The target is a bacterial DinB family protein.

Target sequence: MVSEHAARADALEALLAYGPRYAGILKGSGVRFTPPAKSSTFEVVERMKGDATTDFGAPSIAPEADAKPIDRRWLARNEKILRACWAAFDRAVENAAGPLTKGPRGGGREVDAIVAHVVGAEASYARMIGAKTPPIHDADADAARDDERAIVLEGLERAVTDGIPEGPRGGKRWSARYFVRRAAWHVLDHAWEIEDRS

Starting antibody Fv, numbered sequentially along each chain: VH: QVQLVQSGAEVKKPGASVKVSCKASGYTFTDGRISWVRQAPGQGLEWMGWIKPAKGDTSYNQKLQGRVTMTTDTSTSTAYMELRSLRSDDTAVYYCARTPLAIDSYFDYWGQGTLVTVSS VL: DIVMTQSPDSLAVSLGERATINCKSSQSFSYDGVDISRVTWYQQKPGQPPKLLIYWTRKLESGVPDRFSGSGSGTDFTLTISSLQAEDVAVYYCQSYYGSAFTFGQGTKLEIK

This is the structural model for those sequences.
């Protein structure tokens, strides 16, 4: 339903429509988002077949929505989506008051390690759409995280405007649409982890 | 709609202190940093520092360190900047401004400004 | 510490003509050919606070006319007004963020010739 109208609707409004559904499904469970195992085309189909919530990159998005043109209007909407997800993550980080409680399995990273993991994963995901992701050398962690986000968004812009090159030796590449869903889900999963363990 | 509303103009003598308030509305106060930026008459903009509202973390312009204290009251969504040991060259309009996200590199909304005049 | 140097200090441009304002940073923001510069441009009219025009070097803020554009990389950044309008008379500031600090350029006054 919402994905069918993504081209007509504000990308932020579409994200907000999905947010309560994901939060409701994952509430109190501690279930982590499972990374896709296949290309973006097959991964969309596979996630729709998985268990109710853990295998979806984004809820109820029809495969034909992924085939729609990717242009500067799409880019502007999806930058807003990523920024909304980053806002939720930043809020969780800023509100964490001390050492996190243990996760459902008795373990779990502390906030700084979760931040480093998210930064590393976002860079890794951006490489799947052909981005260059040089190391960030700013000693201030907030500035380094902001620089990483700029690299991710530069990578997304180049993928939209210049296309996504083939991977080295024919290696795996993602679509820009899948990248945004994957990065959004991943950062929100960790925002919820921080909230649940606070 | 995002708004930052500042306290009114102040006149101070050298050696005094001033505390300017900035009340935020229209967004989640803890999402972005609040910066204070001043502008002496006929001069450019000078960043003074930022505060993260949630935990009170701050960073100050080194030129002002030791004289400036920034605080927040999250229950009233209000930021404060206190400048101590005032000098005549502290005469300026003082602005608060926010970043959209806590780590963003730009200010999308600014307060209306507070004129602080330091004269004997 | 980063210094942002604008040029010129003042500029007079005829209505409908192109205005160009330059900003140079003392430190490069390019890493391995990837531009991560987050240079920001503000417009300030007399008696008003600054207004955001451009963020992340080239992104136009919502509600800003598309005659404004930003460009640049490394140390050299540019604000361009493609066709100057009367309401564009203002002082323009560039700004960077690096480490934990924000830094403004000294400003450029734009006038109608």
């Amino acid at each position: 339903m919402v994905s069918e109208h993504a081209a007509r609707a504000d990308a932020l409004e579409a994200l907000l429509a999905y947010g309560p559904r994901y939060a409701g499904i994952l509430k109190g469970s501690g279930v982590r988002f499972t990374p896709p195992a296949k290309s973006s085309t097959f991964e969309v189909v596979e996630r729709m077949k998985g268990d109710a919530t853990t295998d979806f990159g984004a809820p109820s998005i029809a495969p034909e929505a992924d085939a729609k043109p990717i242009d500067r209007r799409w880019l502007a909407r999806n930058e807003k989506i990523l920024r909304a997800c980053w806002a939720a993550f930043d809020r969780a980080v800023e509100n964490a008051a001390g050492p996190l409680t243990k996760g459902p399995r008795g373990g779990g990273r502390e906030v700084d390690a979760i931040v480093a993991h998210v930064v590393g994963a976002e860079a890794s995901y951006a490489r799947m759409i052909g981005a260059k992701t040089p190391p960030i050398h700013d000693a201030d962690a907030d500035a380094a995280r902001d620089d990483e986000r700029a690299i991710v968004l530069e990578g997304l812009e180049r993928a939209v405007t210049d296309g996504i090159p083939e991977g080295p030796r024919g290696g795996k590449r993602w679509s820009a649409r899948y990248f945004v869903r994957r990065a959004a889900w991943h950062v929100l999963d960790h925002a919820w982890e921080i909230e649940d363990r606070s | 709609q995002v708004q930052l509303v500042q306290s009114g103009a102040e006149v101070k003598k050298p050696g005094a202190s001033v505390k300017v308030s900035c009340k935020a509305s229209g967004y989640t106060f803890t999402d972005g940093r609040i910066s204070w930026v001043r502008q002496a008459p006929g001069q450019g903009l000078e960043w003074m520092g930022w505060i993260k509202p949630a935990k009170g973390d701050t960073s100050y312009n080194q030129k002002l360190q030791g004289r400036v204290t920034m605080t927040t009251d999250t229950s009233t969504s209000t930021a404060y900047m206190e400048l101590r040991s005032l000098r005549s060259d502290d005469t300026a309009v003082y602005y608060c401004a926010r970043t959209p996200l806590a780590i963003d590199s730009y200010f999308d909304y600014w307060g209306q400004g507070t004129l602080v005049t330091v004269s004997s | 510490d980063i210094v942002m140097t604008q040029s010129p200090d003042s500029l007079a441009v005829s209505l409908g003509e192109r205005a160009t304002i330059n900003c140079k940073s003392s430190q490069s923001f390019s890493y391995d050919g990837v531009d991560i510069s987050r240079v920001t441009w503000y417009q300030q009219k007399p008696g008003q606070p600054p207004k955001l025009l451009i963020y992340w070097t080239r992104k136009l803020e919502s509600g800003v006319p598309d005659r404004f554009s930003g460009s640049g990389s490394g140390t050299d950044f540019t604000l361009t007004i493609s066709s100057l309008q009367a309401e564009d008379v203002a002082v323009y500031y560039c700004q960077s963020y690096y480490g934990s600090a924000f830094t403004f350029g000294q400003g450029t006054k734009l006038e109608i010739k």

All structures and effects here are computational: a prediction, not an assay, decided each outcome.

## Step 1: VH Thr28

For VH Thr28 to Trp, in CDR-H1, the predicted binding verdict was neutral. Neither side chain held a lasting contact with the target, so the larger ring apparently had nothing to engage. VH Lys55 gained a hydrogen bond to the backbone of target Val93, but the starting design remained the current lead.

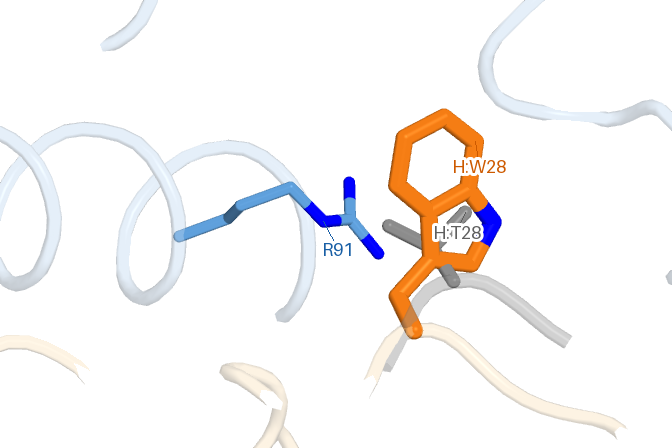
VH Thr28 to Trp near target Arg91, with the old side chain in gray, the new one in orange and the target in blue. Only one of the repeated predictions is pictured each time, with dashes for its possible hydrogen bonds; the text follows the consensus of the predictions, so the two can differ.

## Step 2: VL Arg38 and Lys59

The variant with VL Arg38 to Tyr and VL Lys59 to Asn was predicted to be far less able to bind. Arg38, in CDR-L1, had formed salt bridges with target Asp146 and Asp147, and Lys59, in CDR-L2, with target Glu79. The variant could not be placed reliably, so its contacts are unknown. Removing positive charges that faced acidic residues was a plausible cause, though the substitutions could not be judged separately. Neither was kept.

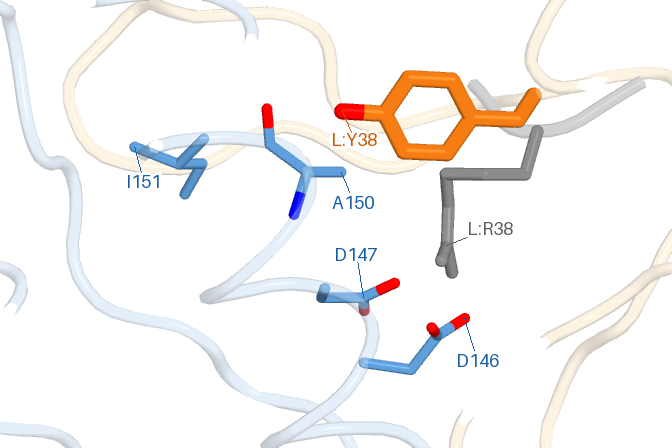
VL Arg38 to Tyr, laid onto the earlier pose, with target Asp146, Asp147, Ala150 and Ile151.

## Step 3: VL Asp32

After VL Asp32 to Asn, the predicted affinity was higher. This CDR-L1 position moved from resting against target Pro134 to Pro135, in the same loop. VL Tyr31 also moved to Pro135, VL Val34 reached target Thr133, and VH Ser105 gained a hydrogen bond to target Asp146, while VL Arg38 lost its salt bridge to that aspartate. Asparagine keeps aspartate's size without its charge, which probably suited a spot against proline on a largely acidic surface. The variant became the current lead.

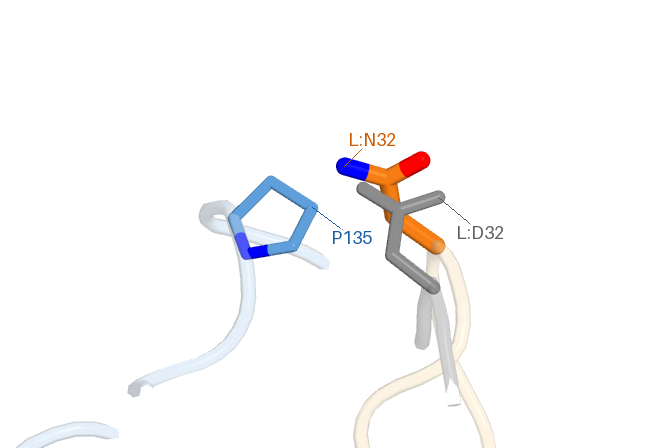
VL Asp32 to Asn beside target Pro135, with the old binder laid onto the new pose.

## Step 4: VL Tyr55 and Tyr97

With VL Tyr55 to Arg and VL Tyr97 to Arg, the binder was expected to bind far less strongly. Tyr55, a framework residue, had hydrogen-bonded to target Arg83, whereas Arg55 only grazed target Glu79. In CDR-L3, Tyr97 had lain against target Asp140 and Ala143, and Arg97 instead formed a salt bridge with target Asp146. The binder moved, and VH contacts with target Glu94 and Asp142 were disturbed. Added positive charge apparently did not make up for the lost tyrosine contacts, and the pair was dropped.

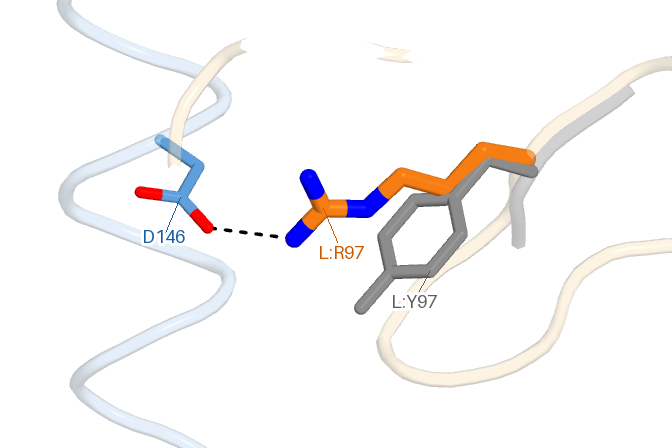
VL Tyr97 to Arg beside target Asp146, with the old binder laid onto the new pose.

## Step 5: VL Tyr55

Grafting VL Tyr55 to Gln onto the current lead greatly loosened its predicted grip. The hydrogen bond to target Arg83 disappeared, as did the one from VH Ser105 to target Asp146. Glutamine can form hydrogen bonds, but probably lacked the reach and rigidity of tyrosine. Tyr55 stayed, and its loss may also explain much of step 4.

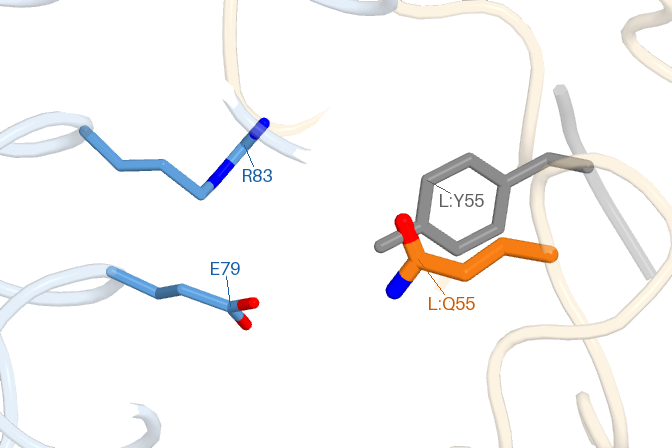
VL Tyr55 to Gln with target Glu79 and Arg83.

## Step 6: VH Asp57 and VL Ser100

Taking VH Asp57 to Thr and VL Ser100 to Gly together, the computed verdict on binding was unfavorable. Position 57, in CDR-H2, had no persistent contact either way. Ser100, in CDR-L3, had hydrogen-bonded to target Asp140, which glycine only brushed. The binder settled differently, taking VH Ile103 off target Asp142 and Arg145. The missing hydroxyl was the more obvious suspect, but it was not tested alone. The current lead was unchanged.

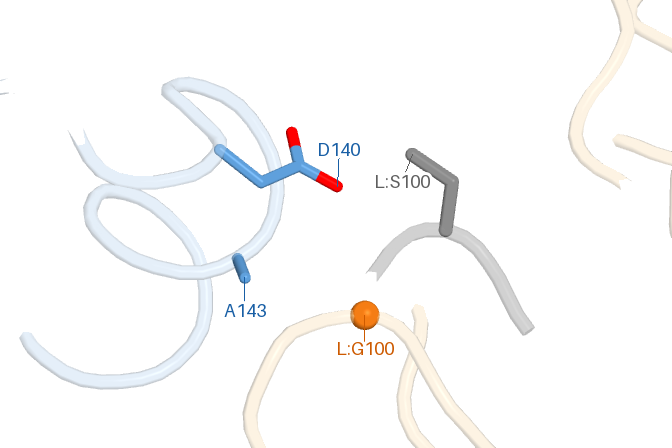
VL Ser100 to Gly with target Asp140 and Ala143.

## Step 7: VH Asp31 and VL Trp56

Combining VH Asp31 to Trp with VL Trp56 to Ile was predicted to leave the binder much less able to bind. In CDR-H1, a salt bridge to target Arg91 gave way to tryptophan lying against Arg91 and target Lys27. In CDR-L2, Trp56 had covered target Arg83, Arg149, Ala150 and Leu153 and hydrogen-bonded to Asp146. Isoleucine, smaller and without a side-chain donor, kept none of this, and the binder shifted. Either loss could have been costly, and both substitutions were discarded.

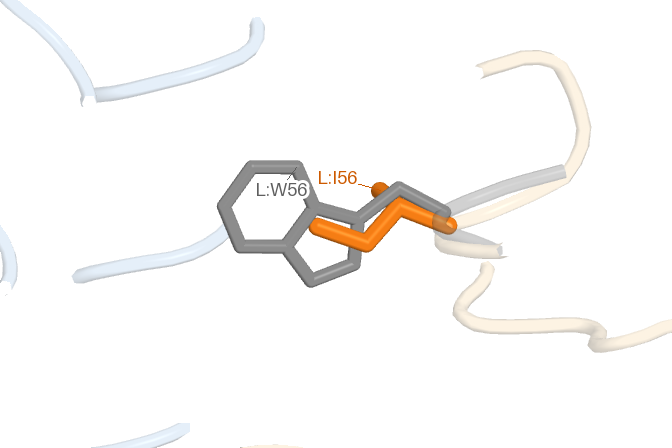
VL Trp56 to Ile, with the old binder laid onto the new pose and no target residue close enough to draw.

## Step 8: VH Lys52

After VH Lys52 to Arg, the modelled affinity was much lower. Both residues, in CDR-H2, formed salt bridges with target Glu94 and Asp142, but only lysine also nestled against Glu94. VH Ala54 lost Glu94 too, and VH Lys55 lost its hydrogen bond to the backbone of target Ala96. The broader guanidinium group may have displaced the loop, suggesting that shape mattered as well as charge. Lys52 was retained.

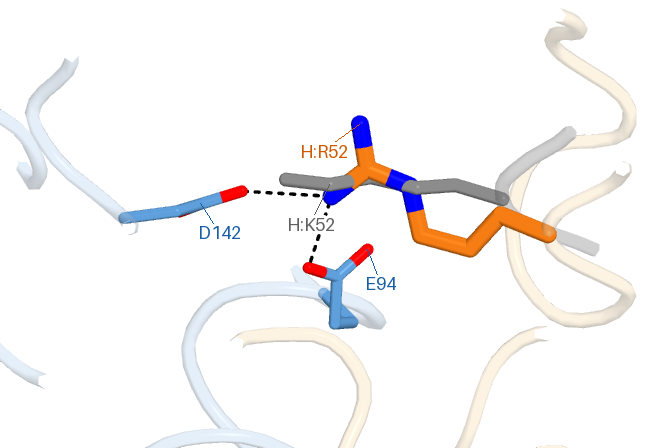
VH Lys52 to Arg with target Glu94 and Asp142.

## Step 9: VH Ile103 and VL Arg38

The variant with VH Ile103 to Leu and VL Arg38 to Gln was predicted to bind about as strongly as the current lead. Ile103, in CDR-H3, had lain along target Asp142, Arg145, Asp146 and Arg149, while leucine met target Arg83 in a rearranged complex. Arg38 had hydrogen-bonded to target His137 and paired with Asp138 and Asp147, whereas glutamine rested on target Ala150. A new salt bridge from VH Arg33 to target Asp142 may have helped offset the losses. The pair was not carried forward.

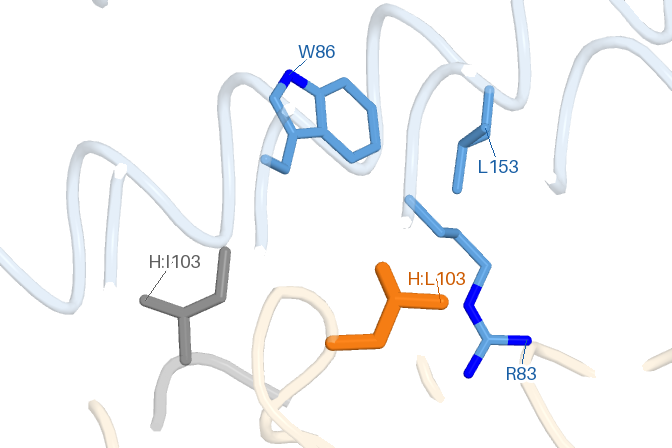
VH Ile103 to Leu with target Arg83, Trp86 and Leu153, the old binder laid onto the new pose.

## Step 10: VL Tyr31

Putting VL Tyr31 to Trp into the current lead sharply weakened its predicted hold. Tyrosine had touched target Pro135 and His137, but tryptophan kept only Pro135. Elsewhere in CDR-L1, VL Val34 left target Thr133 and VL Ser37 lost its hydrogen bond to target Glu154. The bigger ring probably unsettled the fit against the target loop, and Tyr31 stayed.

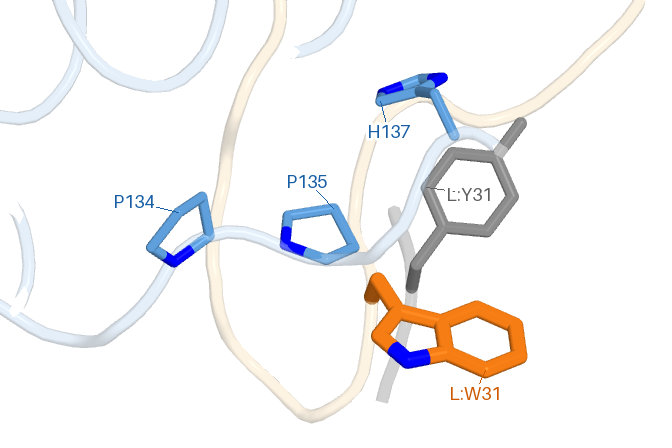
VL Tyr31 to Trp with target Pro134, Pro135 and His137.

## Step 11: VH Lys55 and VL Tyr97

For VH Lys55 to Arg with VL Tyr97 to Gln, the predicted effect on binding was unfavorable. Arg55, in CDR-H2, preserved the hydrogen bond to the backbone of target Ala96. Gln97 gave up tyrosine's hydrogen bond to target Asp140 and its contact with Ala143, and VL Ser100 also let go of Asp140. This pointed to the missing ring, although the pairing left that unproven. Neither substitution was kept.

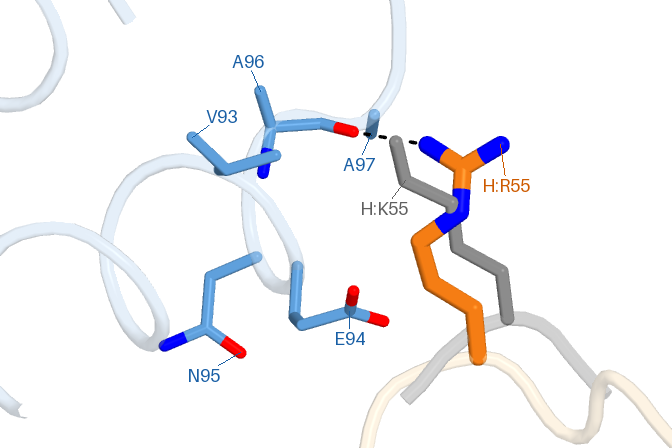
VH Lys55 to Arg beside target Val93 through Ala97.

## Step 12: VH Lys52 and Leu101

The variant carrying VH Lys52 to Arg and VH Leu101 to Tyr was expected to be far less able to bind. Arg52 paired with target Asp142 but no longer with Glu94. In CDR-H3, Leu101 had sat against target Trp86 and Ala87, and tyrosine kept only Ala87 as the binder moved. Arg52 alone had brought a large predicted loss in step 8, so this said little about Tyr101 except that it offered no rescue. Both were dropped.

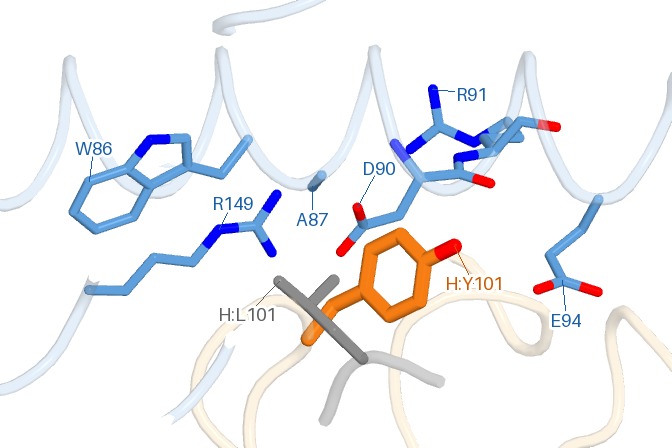
VH Leu101 to Tyr with target Trp86, Ala87, Asp90, Arg91, Glu94 and Arg149.

## Step 13: VH Thr30 and Lys55

After VH Thr30 to Ser and VH Lys55 to Asn, the computed affinity was lower. Position 30, in CDR-H1, was marginal to the interface with either residue. Asn55 hydrogen-bonded to target Glu94 instead of the Ala96 backbone, and VH Ala54 and Ala102 came off Glu94. Asparagine may have been too short to reach where lysine and arginine had, though a role for Ser30 could not be excluded. The current lead stood.

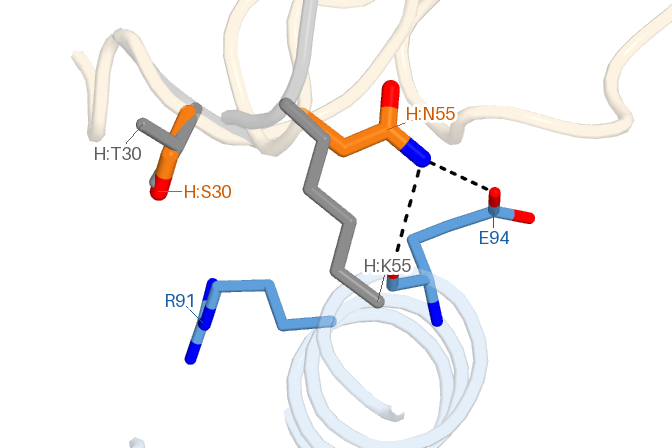
VH Lys55 to Asn and VH Thr30 to Ser with target Arg91 and Glu94, the old binder laid onto the new pose.

## Step 14: VL Tyr98

The VL Tyr98 to His variant was predicted to bind less strongly. Tyr98, in CDR-L3, had leaned on target Asp138, while histidine made no sustained contact. VL Arg38 also lost its salt bridge to Asp138, suggesting that the larger ring helped hold this target loop in position. Tyr98 was retained.

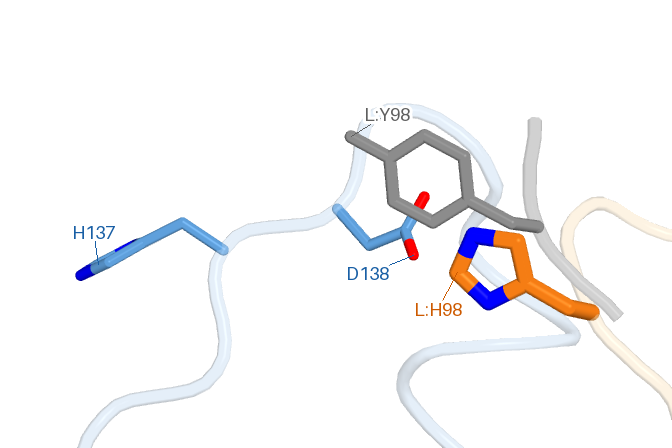
VL Tyr98 to His with target His137 and Asp138.

## Step 15: VL Arg38

Grafting VL Arg38 to Gln alone onto the current lead greatly loosened its modelled grip. Glutamine hydrogen-bonded to target Asp146 and Asp147, but the salt bridges to Asp138 and Asp147 and the hydrogen bond to His137 were gone. A neutral amide seemed a poor replacement for a positive charge among these aspartates. The same substitution had been tolerated in step 9, so VH Leu103 and the altered pose probably compensated there. Arg38 stayed.

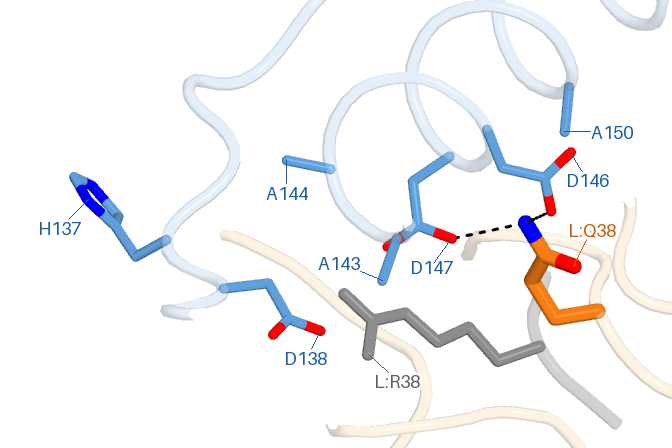
VL Arg38 to Gln with target His137, Asp138, Asp146, Asp147 and neighbouring alanines.

## Step 16: VH Asp104 and VL Tyr97

Looking at VH Asp104 to Tyr with VL Tyr97 to Trp, the predicted binding verdict was favorable. Asp104, in CDR-H3, had sat close to the like-charged target Asp146. Tyrosine hydrogen-bonded to target Asp90, lay against Asp90 and Asp142, and bonded to Asp146 through its backbone. Trp97 lost the hydrogen bond to target Asp140 but covered Asp140, Ala143 and Asp146.

VH Arg33 gained salt bridges to target Asp140 and Asp142, while VH Ile103 left Asp142 and Arg145. Relieved repulsion and broader aromatic contact were both plausible causes, and neither substitution could be credited alone. The variant became the current lead.

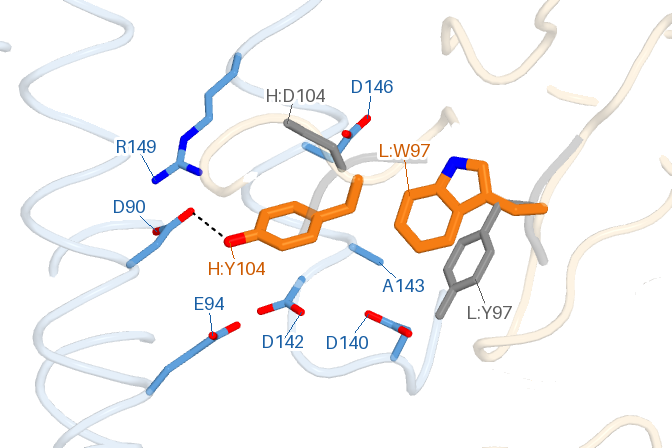
VL Tyr97 to Trp and VH Asp104 to Tyr with target Asp90, Asp140, Asp142, Ala143 and Asp146.

## Step 17: VH Tyr106 and VL Arg58

With VH Tyr106 to Leu and VL Arg58 to Ser, the binder was predicted to be about as able to bind as before. Tyr106, in CDR-H3, had only skimmed target Arg83, and Arg58, in CDR-L2, had formed a salt bridge with target Glu154. Neither replacement engaged the target, though VH Ile103 gained contact with Arg83. The salt bridge may have added little, or its loss may have been offset. The current lead was kept.

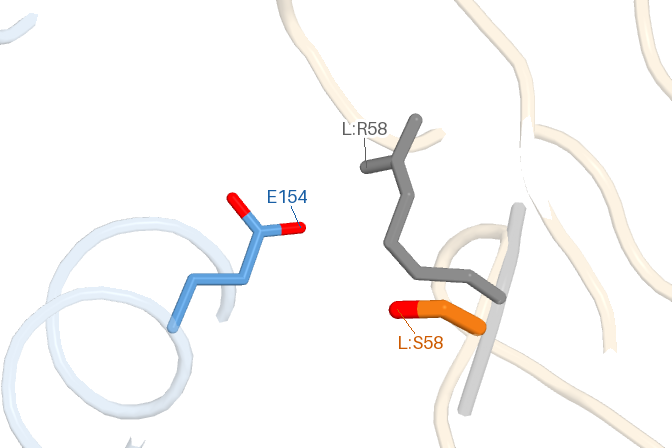
VL Arg58 to Ser with target Glu154.

## The resulting design

The best design came from step 16 and carried VL Asp32 to Asn, VH Asp104 to Tyr and VL Tyr97 to Trp. It was predicted to bind far better than the start, with a confidently modelled interface.

Final sequence: VH: QVQLVQSGAEVKKPGASVKVSCKASGYTFTDGRISWVRQAPGQGLEWMGWIKPAKGDTSYNQKLQGRVTMTTDTSTSTAYMELRSLRSDDTAVYYCARTPLAIYSYFDYWGQGTLVTVSS VL: DIVMTQSPDSLAVSLGERATINCKSSQSFSYNGVDISRVTWYQQKPGQPPKLLIYWTRKLESGVPDRFSGSGSGTDFTLTISSLQAEDVAVYYCQSWYGSAFTFGQGTKLEIK

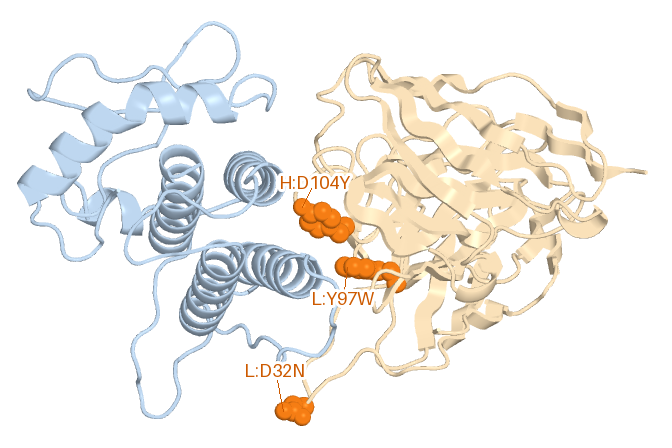
The whole final complex, with the target in pale blue, the binder in pale orange and the changed side chains as orange spheres.

## What the target wants

The predictions favor positive side chains placed precisely against the target's acidic residues: lysine at VH 52 for Glu94 and Asp142, and arginine at VL 38 for Asp138 and Asp147 and at VH 33 for Asp140 and Asp142. They favor tyrosine at VL 55 for target Arg83, and at VL 31 and VL 98 for the target loop around His137 and Asp138, with neutral asparagine at VL 32 beside target Pro135.

Support from paired substitutions is less certain. It favors tyrosine at VH 104 with tryptophan at VL 97, tryptophan at VL 56, serine at VL 100, aspartate at VH 31 facing target Arg91, and a long basic residue at VH 55. VH 28, VH 106 and VL 58 appeared more tolerant.

The predictions argue against negative charge near the target's aspartates or proline loop, and against replacing well-seated aromatic rings with smaller side chains. They also caution against assuming that a similar but larger residue will fit, as arginine at VH 52 and tryptophan at VL 31 each brought a large predicted loss.